Biochemist: The target is the transcriptional regulator MntR, from the PVC group: MGDLSASQEDYLEAILRIQQEKGTVHAKEIADRLQVTRPSVTGALQMLDGEGMVHYAPYDVVTLSQKGIKVAEDVVRRHEALREFFVRILDVPADEATRAACAMEHALSPDILKRLIGFLKQSRKEGA

The starting nanobody, numbered sequentially along the chain: QVQLVESGGGSVQAGGSLRLSCAASGYTFYFNIYAWFRQAPGKGDERVAVIIALSGSTNYADSVKGRFTISQDNAKNTVYLQMNSLKPEDTALYYCASIPIYYNDDDYDNWGQGTQVTVSS

The two are predicted to dock like this:
């Protein structure tokens, strides 16, 4: 897997989340969700399409490739693990936890994520 | 905490079809991996189908590939197992299970009570 920028990871995550919320993903929805301009979205999608991460079709329809889905799922994994840690372990309010997870998810190495997941699994067993 | 409730089990003749349902509640449906397991008398558990709710990605055991289909209805927070071309060997107690997507392993931590499927020859 090549090095994707934090911004590129944000795009892939947004596409996956919009797909599960609405079924069909259009560039306008990505722009609204990420709070960026339509030209910025178009540029990012063209680059991701060139890297084989998305298919950018006529009428602004966007789909993830298999490669794109795998990357997007990994970003969501990092986000949700951090969010569970902040909410369940640290008792952080949900909105603040989401913002913190968004800011931190791109810096989470595979090793740190593995350790975090291990901790979260163990704490669930002890909390039973 | 996810609560899972199975339904749709019953008796059917060989070659018939059944659709099992697994209703999920408790927290966000989309951030879980769901699986159907089965346990036949005197046999160990077999994971027959998996769906990643967020992406819709699926996987199947070789024993059911082409005959069983796992699917989801996001509006109802429900996972389905469509079982076609049923064989007596498919007779088992079928369980729905879930695990958060970020755990990404086979150690499912939430299980339904199961629903019996009986296929007579």
């Amino acid at each position: 897997m090549g090095d994707l920028s934090a911004s590129q990871e944000d795009y892939l995550e947004a596409i996956l989340r919009i797909q599960q919320e609405k079924g069909t993903v259009h560039a306008k929805e990505i722009a609204d969700r990420l709070q960026v301009t339509r030209p910025s979205v178009t540029g990012a999608l063209q680059m991701l399409d060139g890297e084989g991460m998305v298919h950018y079709a006529p009428y602004d329809v966007v789909t993830l490739s298999q490669k794109g889905i795998k990357v997007a799922e990994d970003v969501v994994r990092r986000h949700e693990a951090l969010r569970e840690f902040f909410v369940r372990i640290l008792d952080v309010p949900a909105d603040e936890a989401t913002r913190a997870a968004c800011a931190m998810e791109h810096a989470l190495s595979p090793d740190i994520l593995k350790r975090l997941i291990g901790f979260l699994k163990q704490s669930r067993k002890e909390g039973a | 905490q996810v609560q899972l409730v199975e339904s749709g089990g019953g008796s059917v003749q060989a070659g018939g079809s059944l659709r099992l349902s697994c209703a999920a509640s408790g927290y966000t449906f989309y951030f879980n991996i769901y699986a159907w397991f089965r346990q036949a008398p005197g046999k160990g558990d077999e994971r027959v189908a998996v769906i990643i709710a967020l992406s819709g990605s699926t996987n199947y055991a070789d024993s059911v590939k082409g005959r069983f289909t796992i699917s989801q209805d996001n509006a109802k927070n429900t996972v389905y197992l469509q079982m076609n071309s049923l064989k007596p060997e498919d007779t088992a107690l079928y369980y729905c299970a879930s695990i958060p997507i970020y755990y990404n392993d086979d150690d499912y931590d939430n299980w339904g009570q199961g629903t019996q499927v009986t296929v007579s020859s």

Structural biologist: The structures and binding effects here are all model predictions, so experiments might show something different.

Biochemist: Would L54P/Y102K change how the nanobody binds?

Structural biologist: Yes, it is predicted to bind more weakly, so the start remains the working design. L54 in CDR2 rests against the target's L16, Q20 and V76, while Y102 in CDR3 lies along R77, E80, A81 and E84. The mutant cannot be placed reliably, and either edit could be responsible.

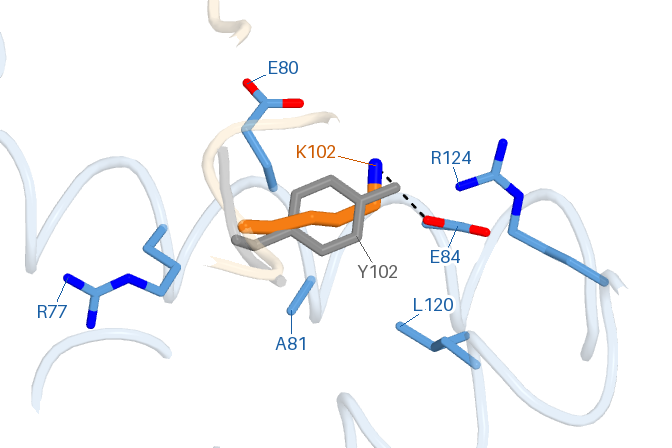
Y102K near the target's R77, E80, A81 and E84, with the old side chain gray, the new one orange and target residues blue. Dashes in these pictures mark polar contacts in a single prediction; the discussion ignores those that don't recur across predictions.

Biochemist: How would binding shift with I33T in CDR1?

Structural biologist: It is predicted to stay about the same, and we keep isoleucine. I33 has no consistent contact with MntR, and the mutant's pose is uncertain, so the contacts say little.

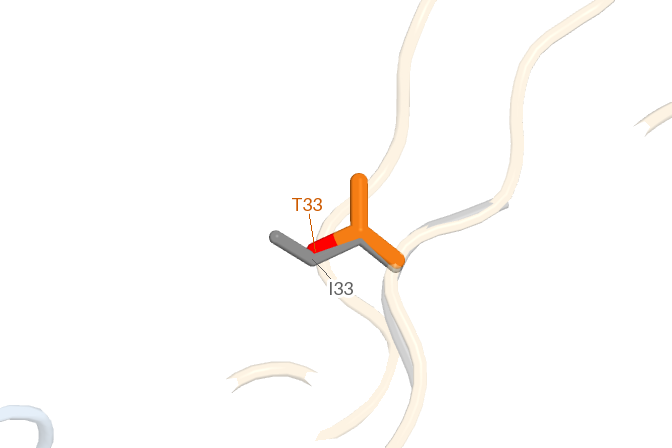
I33T, with no target residue close enough to draw.

Biochemist: Is N104E in CDR3 worse at binding than the working design?

Structural biologist: No, they are predicted to be comparable, so asparagine stays. N104 only grazes the target's R77, whereas glutamate forms a salt bridge with it and reaches I117. The cost of stripping water from those charges may cancel the benefit.

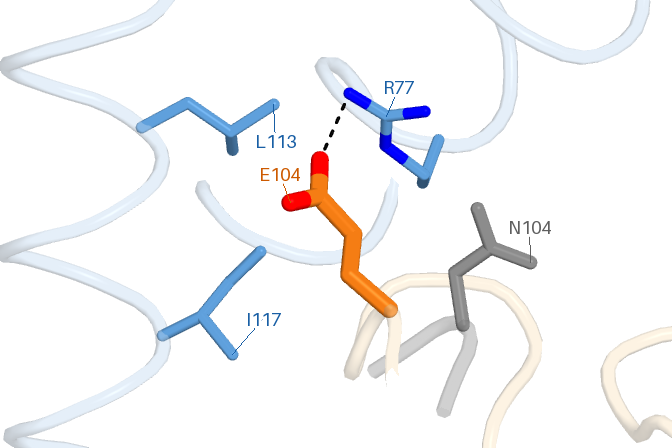
N104E with the target's R77, L113 and I117.

Biochemist: Would switching to S55D/D109N improve our hit?

Structural biologist: No, it is a predicted setback, and we drop it. S55 in CDR2 hydrogen-bonds to the target's E73, and D109 in CDR3 forms a salt bridge with its R124. The mutant has no dependable pose. Putting an acid beside E73 could hurt, as could removing the charge facing R124.

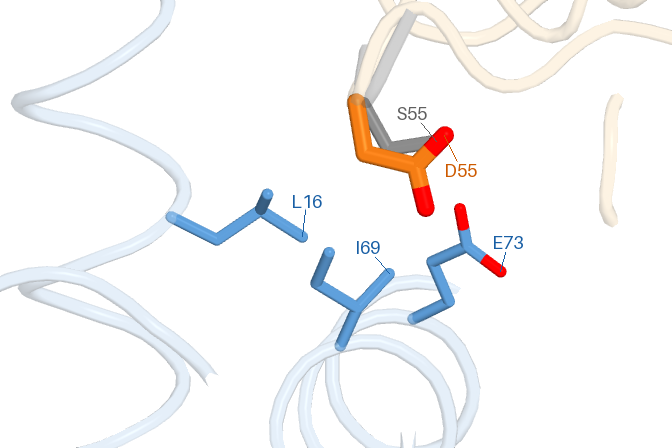
S55D laid onto the earlier design's pose, with the target's L16, I69 and E73.

Biochemist: Would Y102F/Y103F bind any differently?

Structural biologist: Yes, far more strongly in the prediction, and it becomes the working design. The tyrosines' hydrogen bonds to the target's R77, E84 and R124 disappear. However, F102 extends to the target's I117 and L120, F103 adds I117 to its contacts with L120, K121 and R124, and the binder's P100 settles against R124. This greasy helical patch seems to suit rings without hydroxyls, though the edits share the credit.

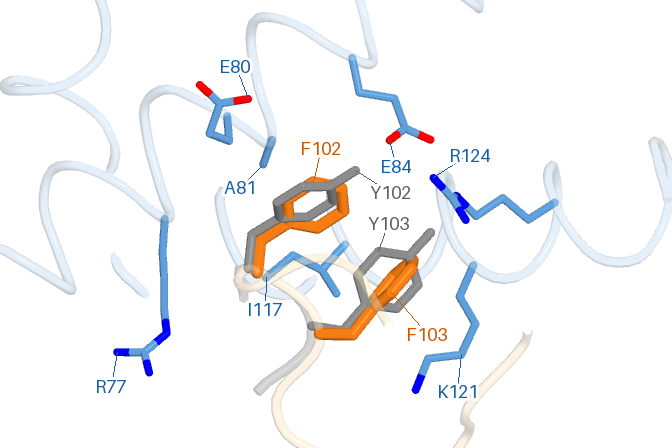
Y102F/Y103F among the target's R77, E84, I117, K121 and R124.

Biochemist: How would binding respond to F31R in CDR1?

Structural biologist: It is predicted to strengthen, so we carry R31 forward. Phenylalanine lies against the target's R17, V76 and E80. Arginine forms a salt bridge with E80, which plausibly outweighs sitting near the target's positive R83. Elsewhere, the binder's S57 gains a hydrogen bond to the target's E73, while its L54 and N74 lose theirs to Q20.

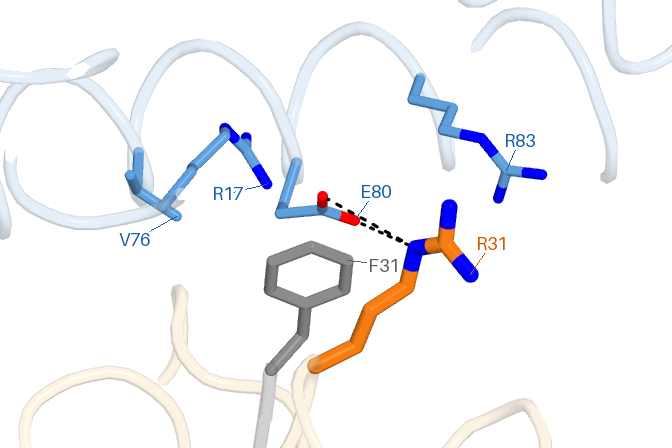
F31R with the target's R17, V76, E80 and R83.

Biochemist: Is Y30I, next door, a weaker binder?

Structural biologist: No, the predictions are similar, and we retain tyrosine. Both side chains lean on the target's Q20, so that contact apparently needs no ring.

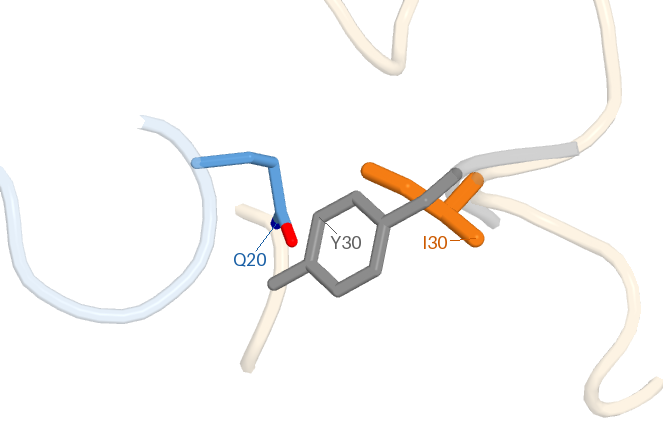
Y30I beside the target's Q20.

Biochemist: Would adopting F103N be an improvement?

Structural biologist: No, it is a lateral move in the prediction, so F103 stays. Asparagine keeps the contact with the target's K121 but gives up I117, L120 and R124. The binder may compensate, since its F102 picks up I117 and its D105 forms a salt bridge with K121.

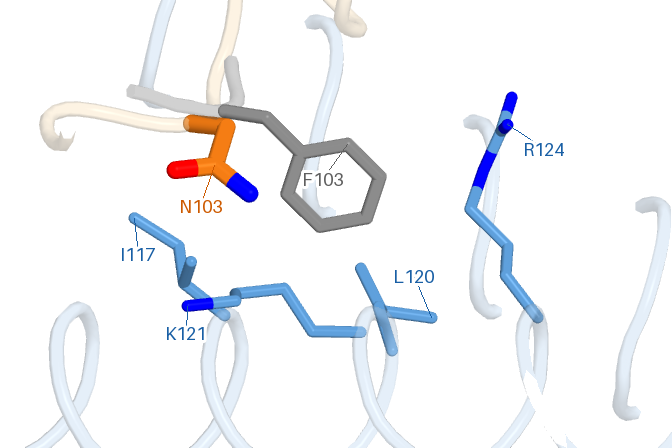
F103N with the target's I117, L120, K121 and R124.

Biochemist: Would L54V make a difference to binding?

Structural biologist: Yes, predicted binding is stronger, and V54 joins the working design. Leucine touches the target's L16, Q20 and V76, whereas valine keeps only L16, and the binder's framework residue N74 comes to rest against Q20. A shorter hydrophobic side chain may let the loop seat better, though the contacts alone don't explain the gain.

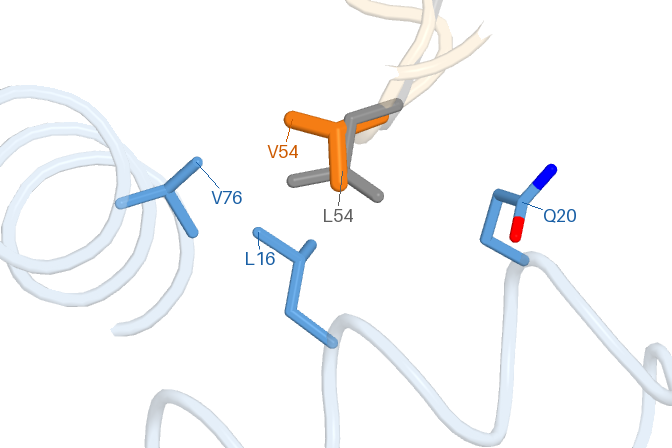
L54V with the target's L16, Q20 and V76.

Biochemist: What would S55R do to binding?

Structural biologist: It is predicted to weaken sharply, so we keep serine and its hydrogen bond to the target's E73. Arginine might seem a natural partner for that glutamate, yet no reliable pose emerges. With the aspartate mutant also faring poorly, I suspect the site needs something small and neutral.

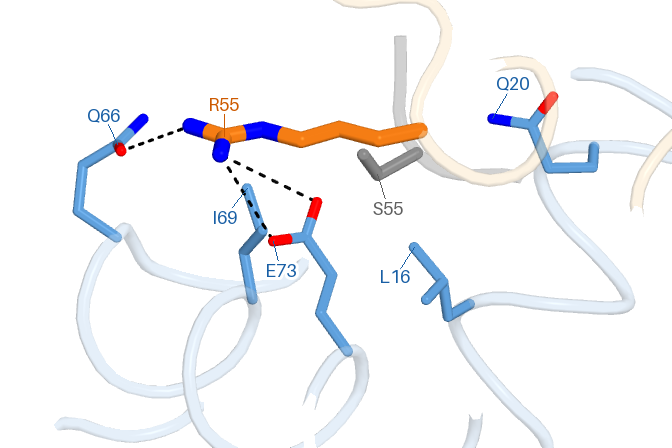
S55R near the target's L16, Q20, I69 and E73.

Biochemist: Is I101R in CDR3 worse than the working design?

Structural biologist: Yes, far worse by prediction, and we discard it. I101 now nestles against the target's V76 and E80, while the mutant's placement is unresolved. A long, charged side chain probably fits this spot badly, especially with the target's R77 nearby.

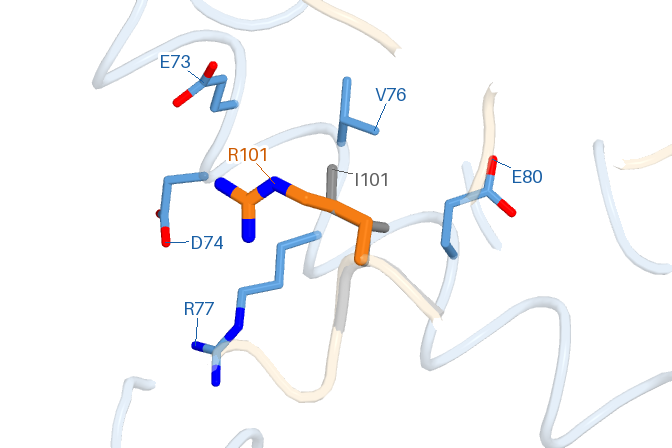
I101R with the target's E73, V76, R77 and E80.

Biochemist: Would swapping in Y30S help?

Structural biologist: No, predicted binding hardly moves, so Y30 remains. Serine only brushes the target's Q20, where tyrosine makes fuller contact. Taken with the isoleucine result, this suggests position 30 contributes little.

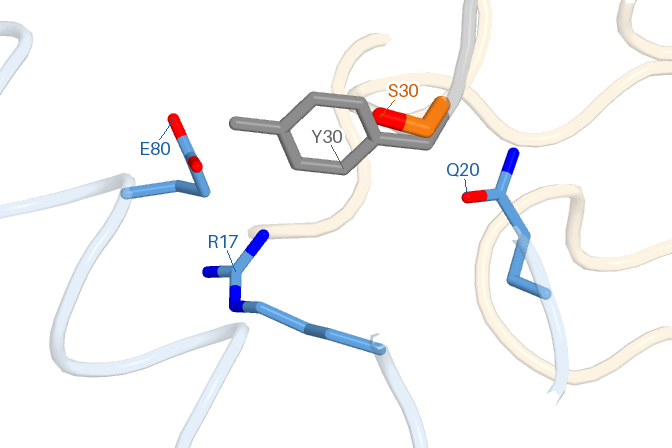
Y30S with the target's R17, Q20 and E80.

Biochemist: Would I52V/I101A alter binding?

Structural biologist: Yes, it is predicted to be much weaker, and we take neither edit. Position 52 in CDR2 just skims the target's E73 either way. Alanine at 101 loses the target's V76 and E80 and scarcely reaches R77. That lost packing is the likelier cause, although the edits aren't separated.

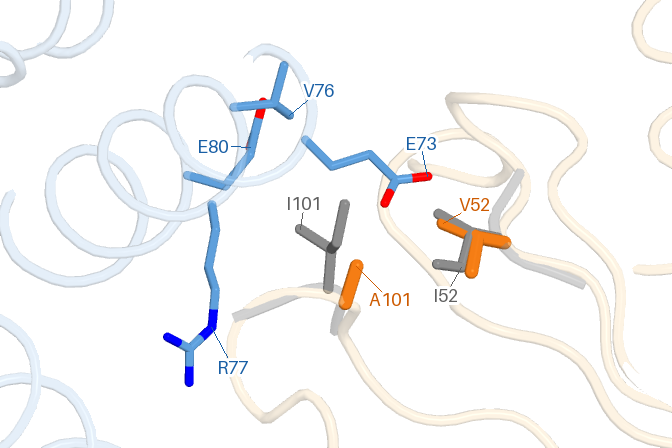
I52V/I101A with the target's E73, V76, R77 and E80.

Biochemist: How would binding shift with S57T in CDR2?

Structural biologist: The prediction is essentially unchanged, and serine stays. Both hydrogen-bond to the target's E73, so threonine's extra methyl seems to be simply tolerated.

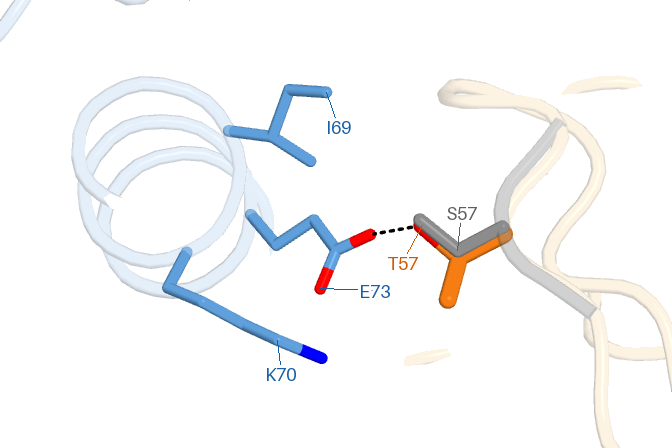
S57T with the target's I69, K70 and E73.

Biochemist: Is R31F/F102Y worse at binding?

Structural biologist: Yes, it is predicted to be worse, so R31 and F102 stand. F31 returns to the target's R17 and V76 but forfeits the salt bridge with E80. Y102 regains its hydrogen bond to the target's E84, while the binder's N74 loses its packing against Q20. The result fits the earlier gain from R31, but cannot isolate the effect at 102.

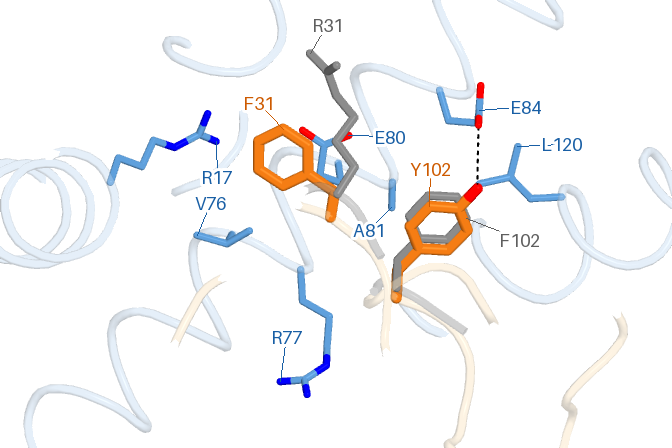
R31F/F102Y with the target's R17, V76, E80, E84 and L120.

Biochemist: Would moving to P100V/D107G in CDR3 improve our hit?

Structural biologist: No, it is a large predicted setback, and we leave it behind. Proline sits against the target's R124, which valine hardly reaches, and glycine loses D107's faint contact with the target's K121. Removing a proline and adding a glycine could both loosen the loop, so I can't single out either.

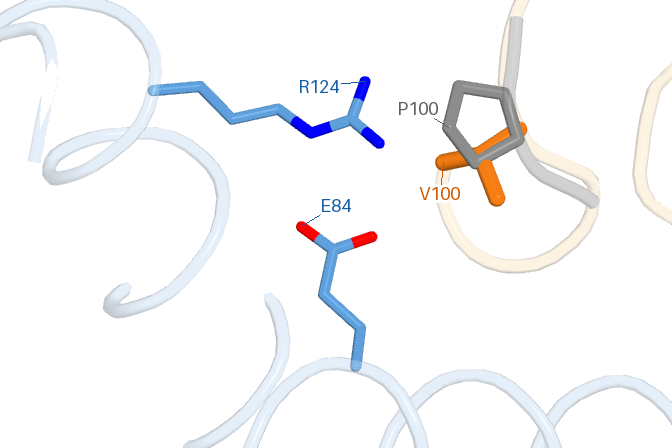
P100V with the target's E84 and R124.

Biochemist: Would D109F leave binding any different?

Structural biologist: Yes, weaker in the prediction, so aspartate stays. Phenylalanine still touches the target's R124 but cannot form the salt bridge. Charge seems to matter here, which also fits the mutant containing D109N.

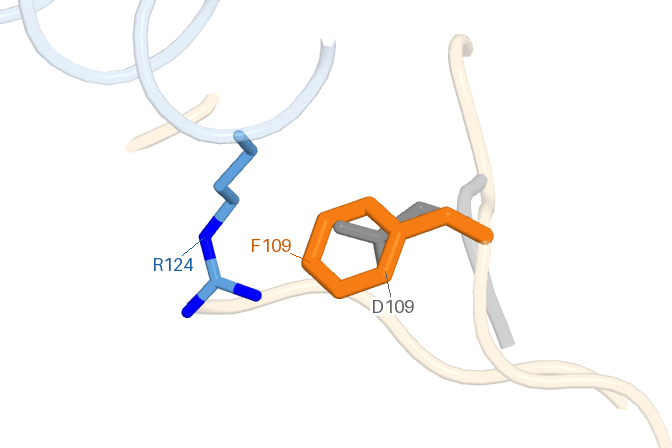
D109F beside the target's R124.

Biochemist: Which design comes out best overall?

Structural biologist: The one carrying F31R/L54V/Y102F/Y103F, which has a confidently modelled interface and is predicted to bind far better than the start.

Its sequence is: QVQLVESGGGSVQAGGSLRLSCAASGYTFYRNIYAWFRQAPGKGDERVAVIIAVSGSTNYADSVKGRFTISQDNAKNTVYLQMNSLKPEDTALYYCASIPIFFNDDDYDNWGQGTQVTVSS

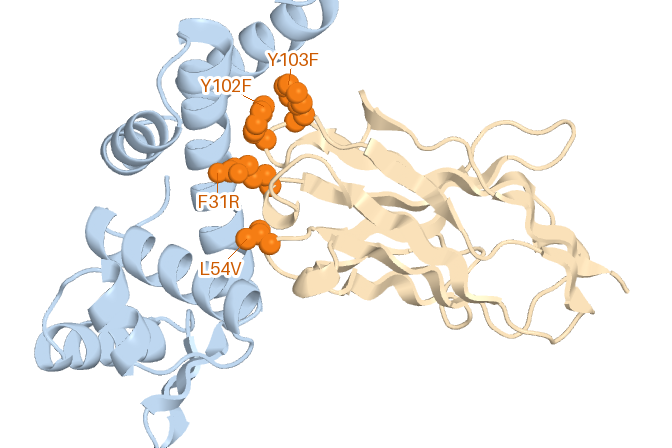
The final complex, with the target pale blue, the binder pale orange and side chains that differ from the start as orange spheres.

Biochemist: So what does this target want from a binder?

Structural biologist: The predictions favor a hydrophobic CDR3 core against MntR's helices: isoleucine at 101 for the target's V76 and E80, and phenylalanines at 102 and 103 for the surface running from R77 to L120 and R124, though 103 also accepts asparagine. Around that core, they favor arginine at 31 facing the target's E80, aspartate at 109 facing R124, and compact valine at 54 against L16. Small hydroxyl side chains at 55 and 57 suit the target's E73. Binder positions 30 and 104 look permissive, and extra contacts alone need not help.

They argue against arginine at 55 or 101 and against losing the acid at 109. On the less direct evidence of paired edits, also avoid an acid at 55, shrinking I101, or replacing P100 and D107 together.